# Designing a minibinder for flavoredoxin

The target is a bacterial flavoredoxin: MPRSLDPLDSLRLLIGGPVCLITTRWRDQTDVMPAIWVTPVSRRPPLVGVAIHPSRHTHDMVRFAEEFAINIPGPDLMAHTHYFGTVSGRDVNKLELSQLPTFKASKVEAPLILHCIAWIECGLEDVLRLGDHSFFVGRVVAVQVEKEAFDETWLLENAAYRPLHYLGGDHYAVLERRLQAQLRTDAEGTIQLGESPEERERRMEEEARERERRQREGQE

The starting binder is a 64-residue miniprotein: MVDLTPEEYKKHRKNFAVGQELINEEIERKGGVSKEELLEYFQTLAALILEDDMPERFKAFLNR

Predicted structure:
């Protein structure tokens, strides 16, 4: 039987994407902050949104710099990610203090965190106050990925290249396995579910032969 | 900012992964660590990151 939770609990139920490390640079200062309220908001132009509480140093830094980067960590950065959430950039330069290595972004001045698995470089498009958070709208100007992590989708084959997700408190998770719906369309364009007995037999023979593999797919 | 050769990058990635696993194990063994302890682990890993004997030296540091 379902049980009721407080409406505020909806926030952790809706964590939909990986935890992100937001980096920015203004003059000679850099900052990093973990964020989980991050979402795509437009395809054309490509826009993303990040909700940041006004008390965070990153809030002010992004407004002044008018740009930022979204760094997507894998499990190797769990301890750093958690640490960055417990320390204010107002007190210390977190990247310098932790000596976490960075590299130069292609389009923005924000540093990119080495050993993340994907990077999204953004110019600041707009800022909206929504309740107790500011929603920073970023125009995506560059995207970089580790090829073992992402090719058209997250691949998830290598455990080191799985995006890190935040669950609440000090708990994290990774996506483990990619699934495929395997829908097919007949010659008339009608969608059919599942595979025919003949297609199953072919698939099993193909899988048994290992890797001489398809035609459309996207599979694998 | 770092500028690594391909060989240095491969070594850095390997040693970073090993070092982070050792840090996670130490946190679990101790039932948690302070922010100051965790920072010391990060700084020590960074100092050793390109050493050939990093895993052994980092383990010795954690066991001190």
């Amino acid at each position: 039987m379902p049980r009721s939770l407080d409406p505020l609990d909806s926030l952790r139920l809706l964590i939909g994407g990986p935890v992100c490390l937001i980096t920015t640079r203004w003059r000679d200062q850099t900052d990093v902050m973990p964020a989980i309220w991050v979402t795509p908001v437009s395809r054309r132009p490509p826009l993303v949104g990040v909700a940041i509480h006004p008390s965070r140093h990153t809030h002010d830094m992004v407004r002044f710099a008018e740009e930022f980067a979204i760094n997507i960590p894998g499990p190797d950065l769990m301890a750093h990610t958690h640490y960055f959430g417990t320390v204010s950039g107002r007190d210390v330069n977190k990247l310098e203090l932790s000596q976490l290595p960075t590299f130069k972004a292609s389009k923005v001045e924000a540093p990119l965190i080495l050993h993340c698995i994907a990077w999204i470089e953004c110019g600041l498009e707009d800022v909206l106050r929504l309740g107790d958070h500011s929603f920073f709208v970023g125009r995506v100007v560059a995207v970089q990925v580790e090829k073992e992590a992402f090719d058209e989708t997250w691949l998830l084959e290598n455990a080191a290249y799985r995006p890190l997700h935040y669950l609440g408190g000090d708990h994290y998770a990774v996506l483990e396995r990619r699934l495929q719906a395997q829908l097919r369309t007949d010659a008339e364009g009608t969608i059919q579910l599942g595979e025919s007995p003949e297609e199953r037999e072919r698939r099993m023979e193909e899988e048994a032969r290992e890797r001489e593999r398809r035609q459309r797919e996207g599979q694998e | 900012m770092v500028d690594l050769t391909p060989e240095e990058y491969k070594k850095h990635r390997k040693n970073f992964a090993v070092g982070q696993e050792l840090i996670n194990e130490e946190i679990e063994r101790k039932g948690g660590v302070s922010k100051e302890e965790l920072l010391e682990y990060f700084q020590t890993l960074a100092a050793l990151i390109l050493e050939d004997d990093m895993p052994e030296r980092f383990k010795a540091f954690l066991n001190r």

Nothing here was measured in the lab; all structures and effects on binding are computed predictions.

1. What happens when the starting design, our first template, takes H12F, F16S and Q43I together? The variant is expected to be a much weaker binder. In the template, His12 hydrogen-bonds to the target's His115, Phe16 lies against target Asp76, Leu77, His80, Leu100 and His115, and Gln43 bonds to the backbone of target Leu97. With all three replaced, the binder cannot be placed reliably, and no single mutation can be blamed.

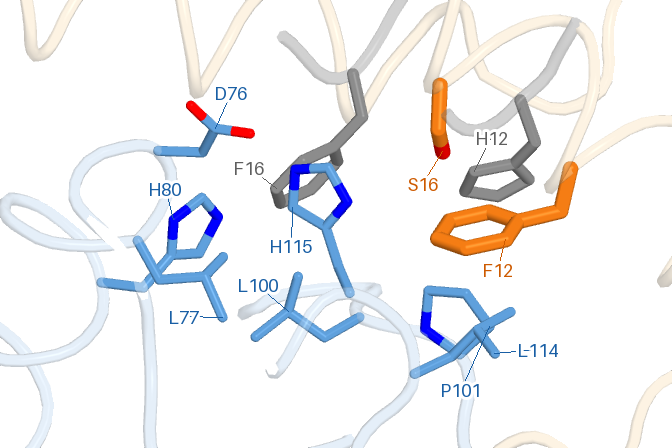
H12F and F16S near target Asp76, His80, Leu114 and His115, with old side chains in gray, new ones in orange and target residues in blue. The close-ups each come from a single predicted structure, whose polar contacts are dashed; the text counts only contacts that most of the models share.

2. Does R13Q alone make a difference? Predicted affinity is about the same, and the template is kept. The binder's Arg13 packs and hydrogen-bonds with target His115 and Tyr161, whereas glutamine only grazes them. This suggests that those bonds add little net benefit in this design.

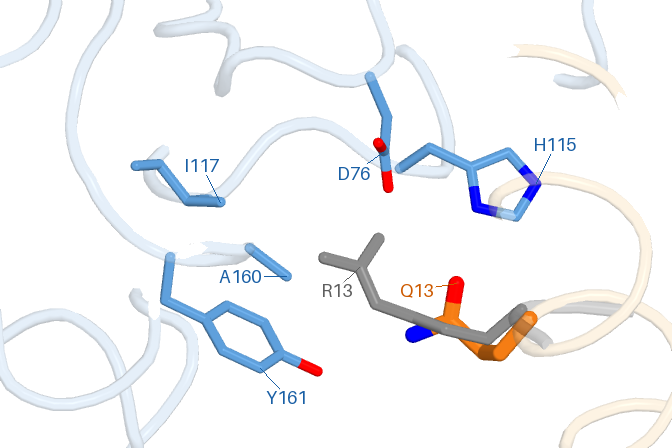
R13Q beside target Asp76, His115 and Tyr161.

3. How does the binder fare with H12Q and R13I? The pair is expected to reduce affinity sharply. Both original residues hydrogen-bond to target His115; isoleucine's side chain cannot, and glutamine lacks histidine's flat ring for packing. Disturbing both neighbours may be too much, though there is no trustworthy bound structure in which to check.

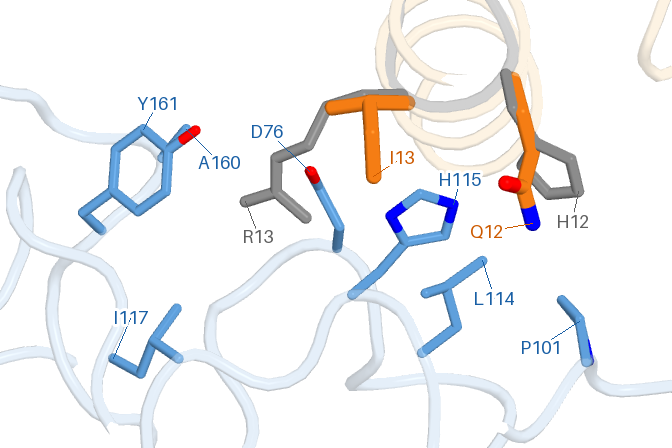
H12Q and R13I laid onto the template's pose, near target Pro101, Leu114, His115 and Tyr161.

4. What do R13Y, N24L and L39F do in combination? A far weaker binder is expected, with no dependable placement on the target. In the template, Arg13 meets target His115 and Tyr161, Asn24 skims target Met78 and Ala79, and Leu39 rests on target Leu97 and Ser98. The new rings could be awkward fits, but their effects cannot be separated from that of N24L.

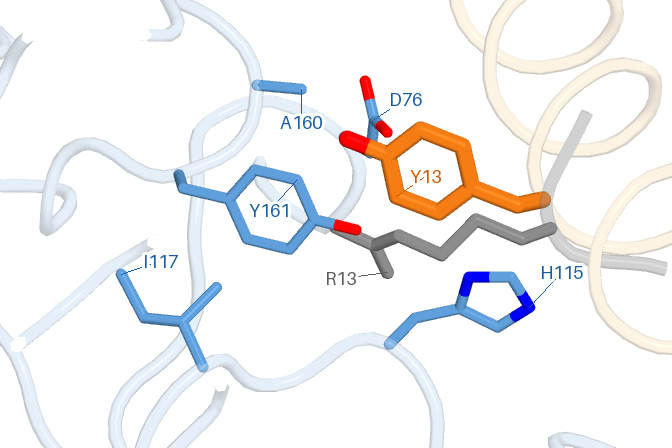
R13Y with target Asp76, His115 and Tyr161.

5. And if R13Y is paired with A46L? This too is expected to reduce affinity greatly, and the binding mode is uncertain. Ala46, on the binder's second helix, sits against target Gln99, where leucine might lack room. Tyrosine at binder position 13 is also a suspect, but it has not been tried alone.

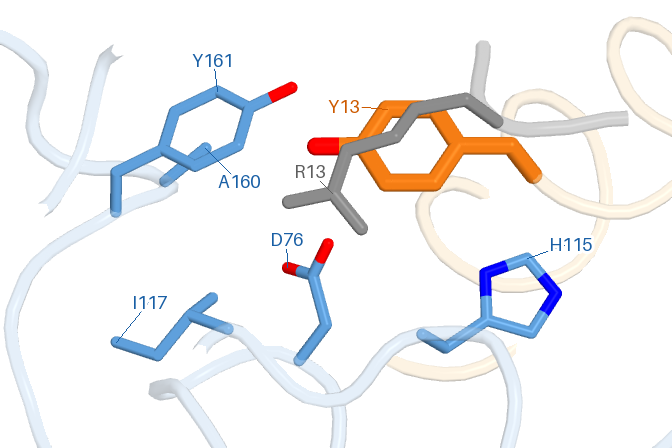
R13Y near target His115, Ile117, Ala160 and Tyr161.

6. What follows from F16V with L38F? Predicted affinity falls steeply. Valine is probably too short to cover the patch around target Leu77 and His80 that the binder's Phe16 occupies, and it is less suited to a helix. Meanwhile, the binder's Leu38, which touches target Tyr83, gives way to a bulkier ring. Without a reliable model of the complex, either could be responsible.

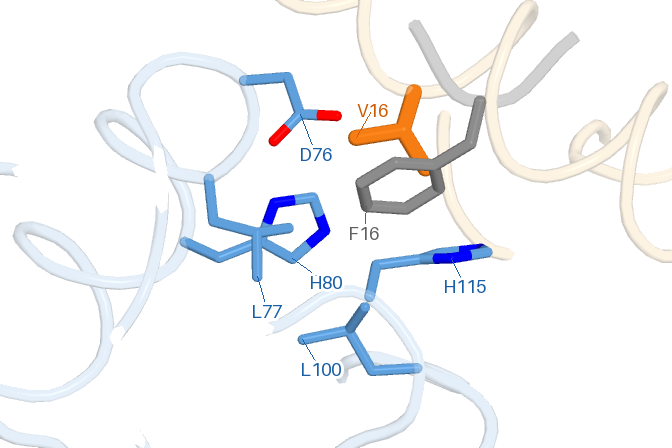
F16V among target Asp76, Leu77, His80, Leu100 and His115.

7. Does M1Q, at the binder's N-terminus, matter? It is expected to enhance affinity, and the variant becomes the template. The binder's Met1 touches target Thr102, Phe103, Lys104 and Pro111, while glutamine keeps only Phe103 and Lys104. The contacts do not explain the gain, although a polar side chain may be more comfortable at a chain end.

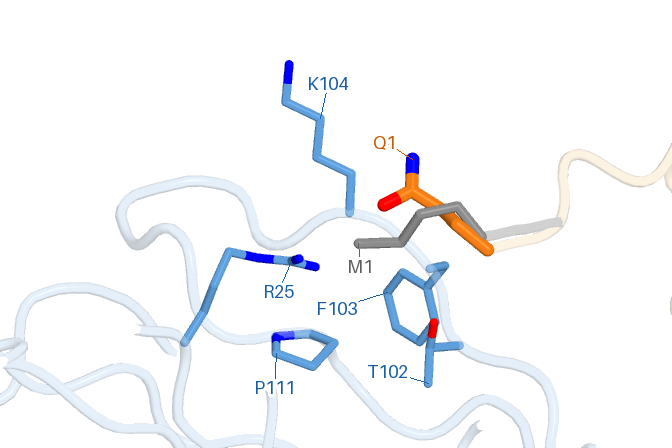
M1Q beside target Arg25, Thr102, Phe103, Lys104 and Pro111.

8. What comes of combining F16H and N24Y on the first helix? The result is expected to be a stronger binder, so both mutations join M1Q in the template. The binder's His16 packs less widely than phenylalanine did, but stays against target Asp76 and His115 and adds a hydrogen bond to the Asp76 backbone. Where the binder's Asn24 hardly reached the target, Tyr24 lies on target Met78 and bonds to the backbone of Pro75 and Met78. Rings bearing polar groups seem to suit this stretch of accessible backbone, though neither mutation can be credited alone.

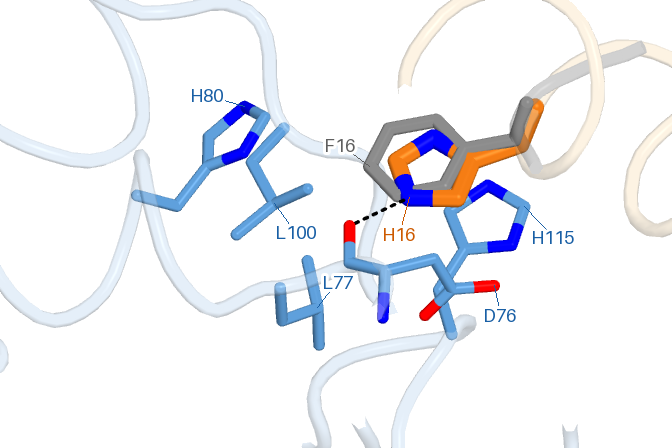
F16H with target Asp76, Leu77, His80 and His115.

9. How does the new template respond to A17R? Affinity is expected to be essentially unchanged, and the mutation is not adopted. The binder's Ala17 just brushes target Asp76, and arginine extends to target Ala160. An added contact need not bring a gain, perhaps because holding a flexible side chain still has its own cost.

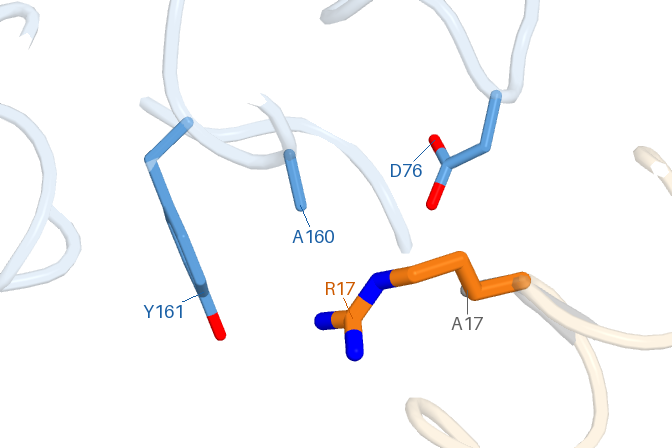
A17R near target Asp76, Ala160 and Tyr161.

10. What about A17I, L38V and L39N? This variant is expected to be a much weaker binder, and its position on the target is unresolved. In the current template, Leu38 packs against target Ala79 and Tyr83, and Leu39 against target Tyr83, Leu97 and Ser98. Shortening one leucine and making the other polar plausibly erodes the second helix's hydrophobic contact, though A17I may contribute.

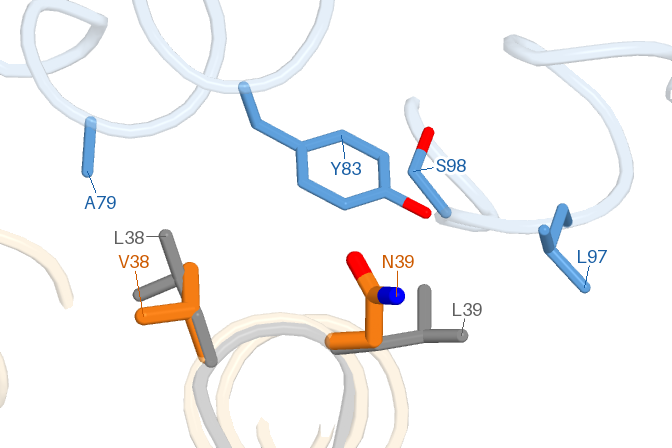
L38V and L39N laid onto the template's pose, by target Ala79, Tyr83, Leu97 and Ser98.

11. Where do H12N and R13D lead? They are expected to cut affinity severely, leaving no convincing bound arrangement. The template's His12 rests on target Pro101, Leu114 and His115. Its Arg13 now bonds to the backbone of target Leu114, His115 and Cys116 and forms a salt bridge with target Glu146. Asparagine offers less packing surface and aspartate reverses the charge, so both could hurt.

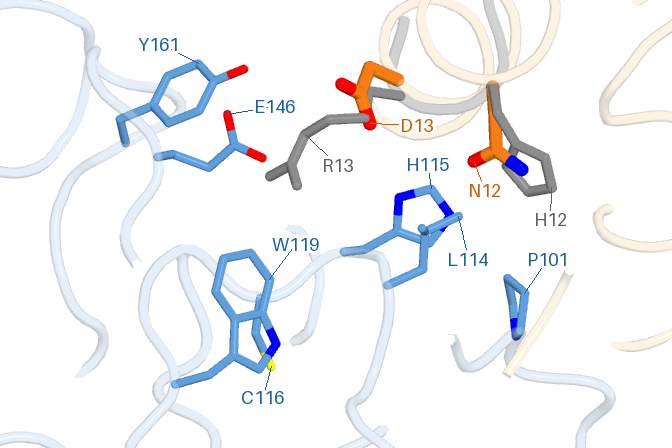
H12N and R13D superimposed on the template's pose, with target Leu114, His115, Cys116 and Glu146.

12. What does R13D do by itself? Again a far weaker binder is expected, so this mutation suffices for a large loss. No reliable complex emerges, but a short, negative side chain would probably be unwelcome near target Glu146 and the backbone carbonyls. Since neutral glutamine was tolerated in the starting design, the negative charge may matter more than the loss of arginine.

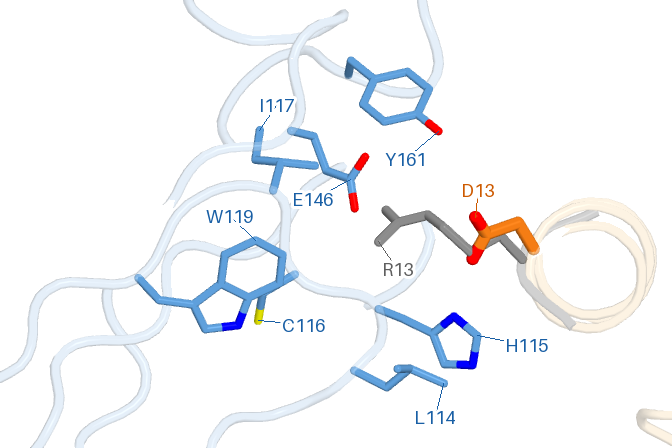
R13D superimposed on the template's pose, near target His115, Cys116, Glu146 and Tyr161.

13. How do Y9R, A17R and Q20M work out together? They are expected to enhance affinity, and all three enter the template. The binder's Arg9 keeps tyrosine's contact with target Leu114 and replaces a hydrogen bond to target Glu146 with a salt bridge. Its Met20 packs against target His80 as well as Asp76, which glutamine already touched, while its Arg17 makes only glancing contact. Elsewhere, binder Tyr24 gains packing and a backbone hydrogen bond at target Ala79, binder Ala46 meets target Gln99, and binder Leu39 leaves target Ser98. Charge pairing and extra packing are plausible causes, but neither is isolated.

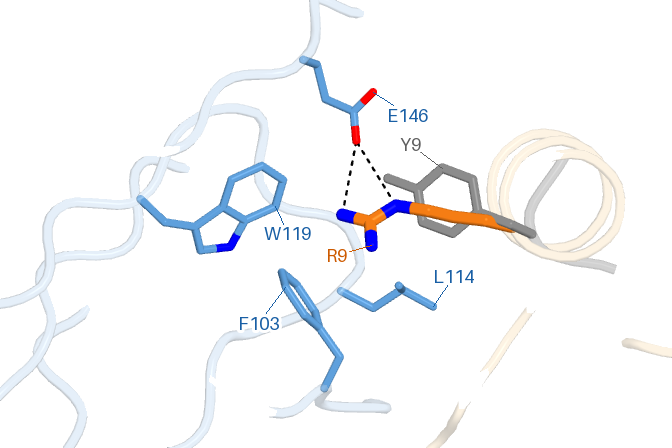
Y9R with target Phe103, Leu114, Trp119 and Glu146.

14. What is the effect of Q1K with F42M? Expect a much weaker binder. In this template, Gln1 hydrogen-bonds to target Arg25 and lies against Phe103 and Lys104. Lysine loses these contacts and merely grazes target Thr102, possibly repelled by the nearby positive charges. At binder position 42, methionine retains phenylalanine's contacts with target His80 and Tyr83 but loses Ala79. Either change could account for the drop.

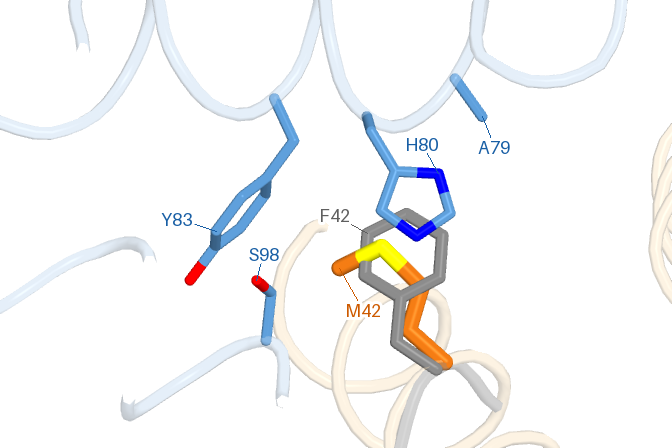
F42M beside target Ala79, His80, Tyr83 and Ser98.

15. How does a variant with Y24Q and L39S compare? Its predicted affinity is far lower, and it cannot be positioned with confidence. The template's Tyr24 bonds to the backbone of target Pro75, Met78 and Ala79, and its Leu39 touches target Leu97. Both replacements are smaller and more polar, so they may loosen the two helices' hold at once.

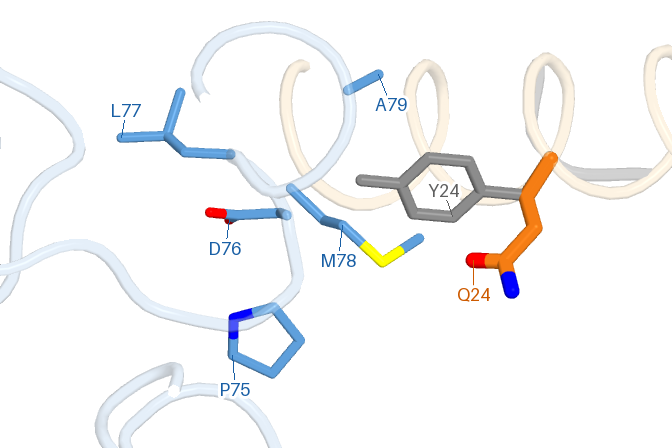
Y24Q laid onto the template's pose, near target Pro75, Met78 and Ala79.

16. What does the single mutation Q43F bring? It is expected to reduce affinity by a wide margin. The binder's Gln43 hydrogen-bonds to the backbone of target Leu97; phenylalanine cannot, and rests on target Gln99 instead. Some contacts appear elsewhere, such as binder Phe42 with target Ser98, but others vanish, including the salt bridge from binder Arg9 to target Glu146. The glutamine may therefore help to align the whole interface.

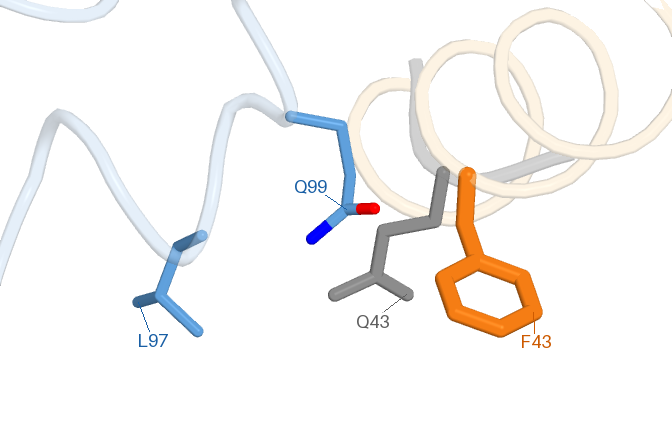
Q43F next to target Leu97 and Gln99.

17. What if H12Y is combined with K35S? The variant is expected to be a far weaker binder, with no well-defined bound position. Tyrosine may be too large for the place the binder's His12 fills against target Pro101, Leu114 and His115. Serine is probably too short to reach the backbone of target Thr86 as the binder's Lys35 does. The two effects remain entangled.

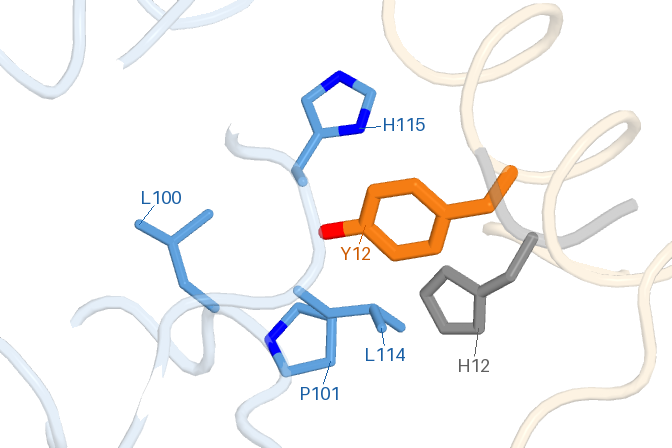
H12Y among target Leu100, Pro101, Leu114 and His115.

18. How do R9K, K35L and F42W change things? Together they are expected to reduce affinity greatly, and the template stands. The binder's Lys9 makes no stable contact, giving up arginine's salt bridge to target Glu146. Its Leu35 trades the bond to target Thr86 for packing on Tyr83, and its Arg13 loses the bond to target Cys116. Binder Trp42 keeps phenylalanine's contacts, reaches target Ser98 and hydrogen-bonds to target His80, but any benefit appears to be outweighed.

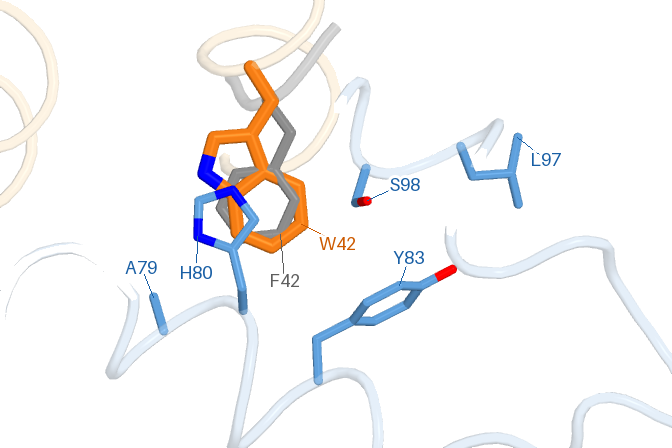
F42W with target Ala79, His80, Tyr83 and Ser98.

The best design is variant 13, which carries M1Q, Y9R, F16H, A17R, Q20M and N24Y. It is expected to be a much stronger binder than the starting design, and its interface is predicted with confidence.

Its sequence is: QVDLTPEERKKHRKNHRVGMELIYEEIERKGGVSKEELLEYFQTLAALILEDDMPERFKAFLNR

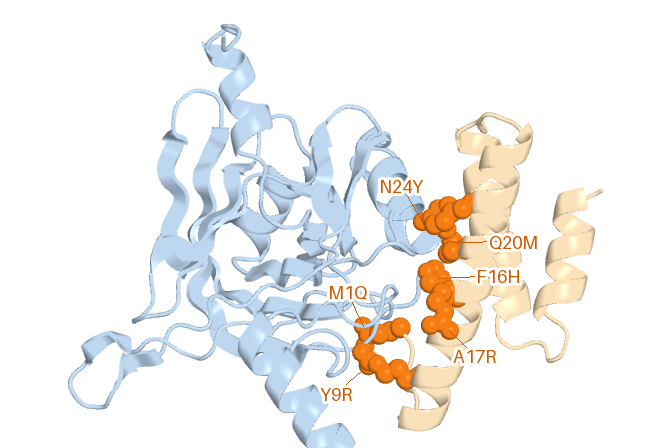
The final complex, with the target in pale blue, the binder in pale orange and side chains that differ from the start as orange spheres.

What does this target want from a binder? Around target Leu114, His115 and Glu146, the predictions favor arginine at binder positions 9 and 13, both paired with the glutamate, and histidine at 12. Glutamine at 13 was tolerated early on, whereas aspartate is one to avoid. Every variant that replaced His12 fared badly, though each carried other mutations too.

Along target Pro75 to His80, the favored binder has His16, Met20 and Tyr24, which supply packing and, from the two rings, hydrogen bonds to the target's backbone. These arrived in combinations, so their individual worth is uncertain. Binder position 17 accepts alanine or arginine. At position 1, glutamine is preferred to methionine, and lysine is suspect near target Arg25 and Lys104.

On the binder's second helix, the predictions favor the original residues: hydrophobic Leu38, Leu39 and Phe42 against target Ala79, His80, Tyr83 and Leu97, a small Ala46, and Lys35 and Gln43 reaching the target's backbone. The clearest warning there is against exchanging Gln43 for phenylalanine, which gives up a hydrogen bond for hydrophobic bulk.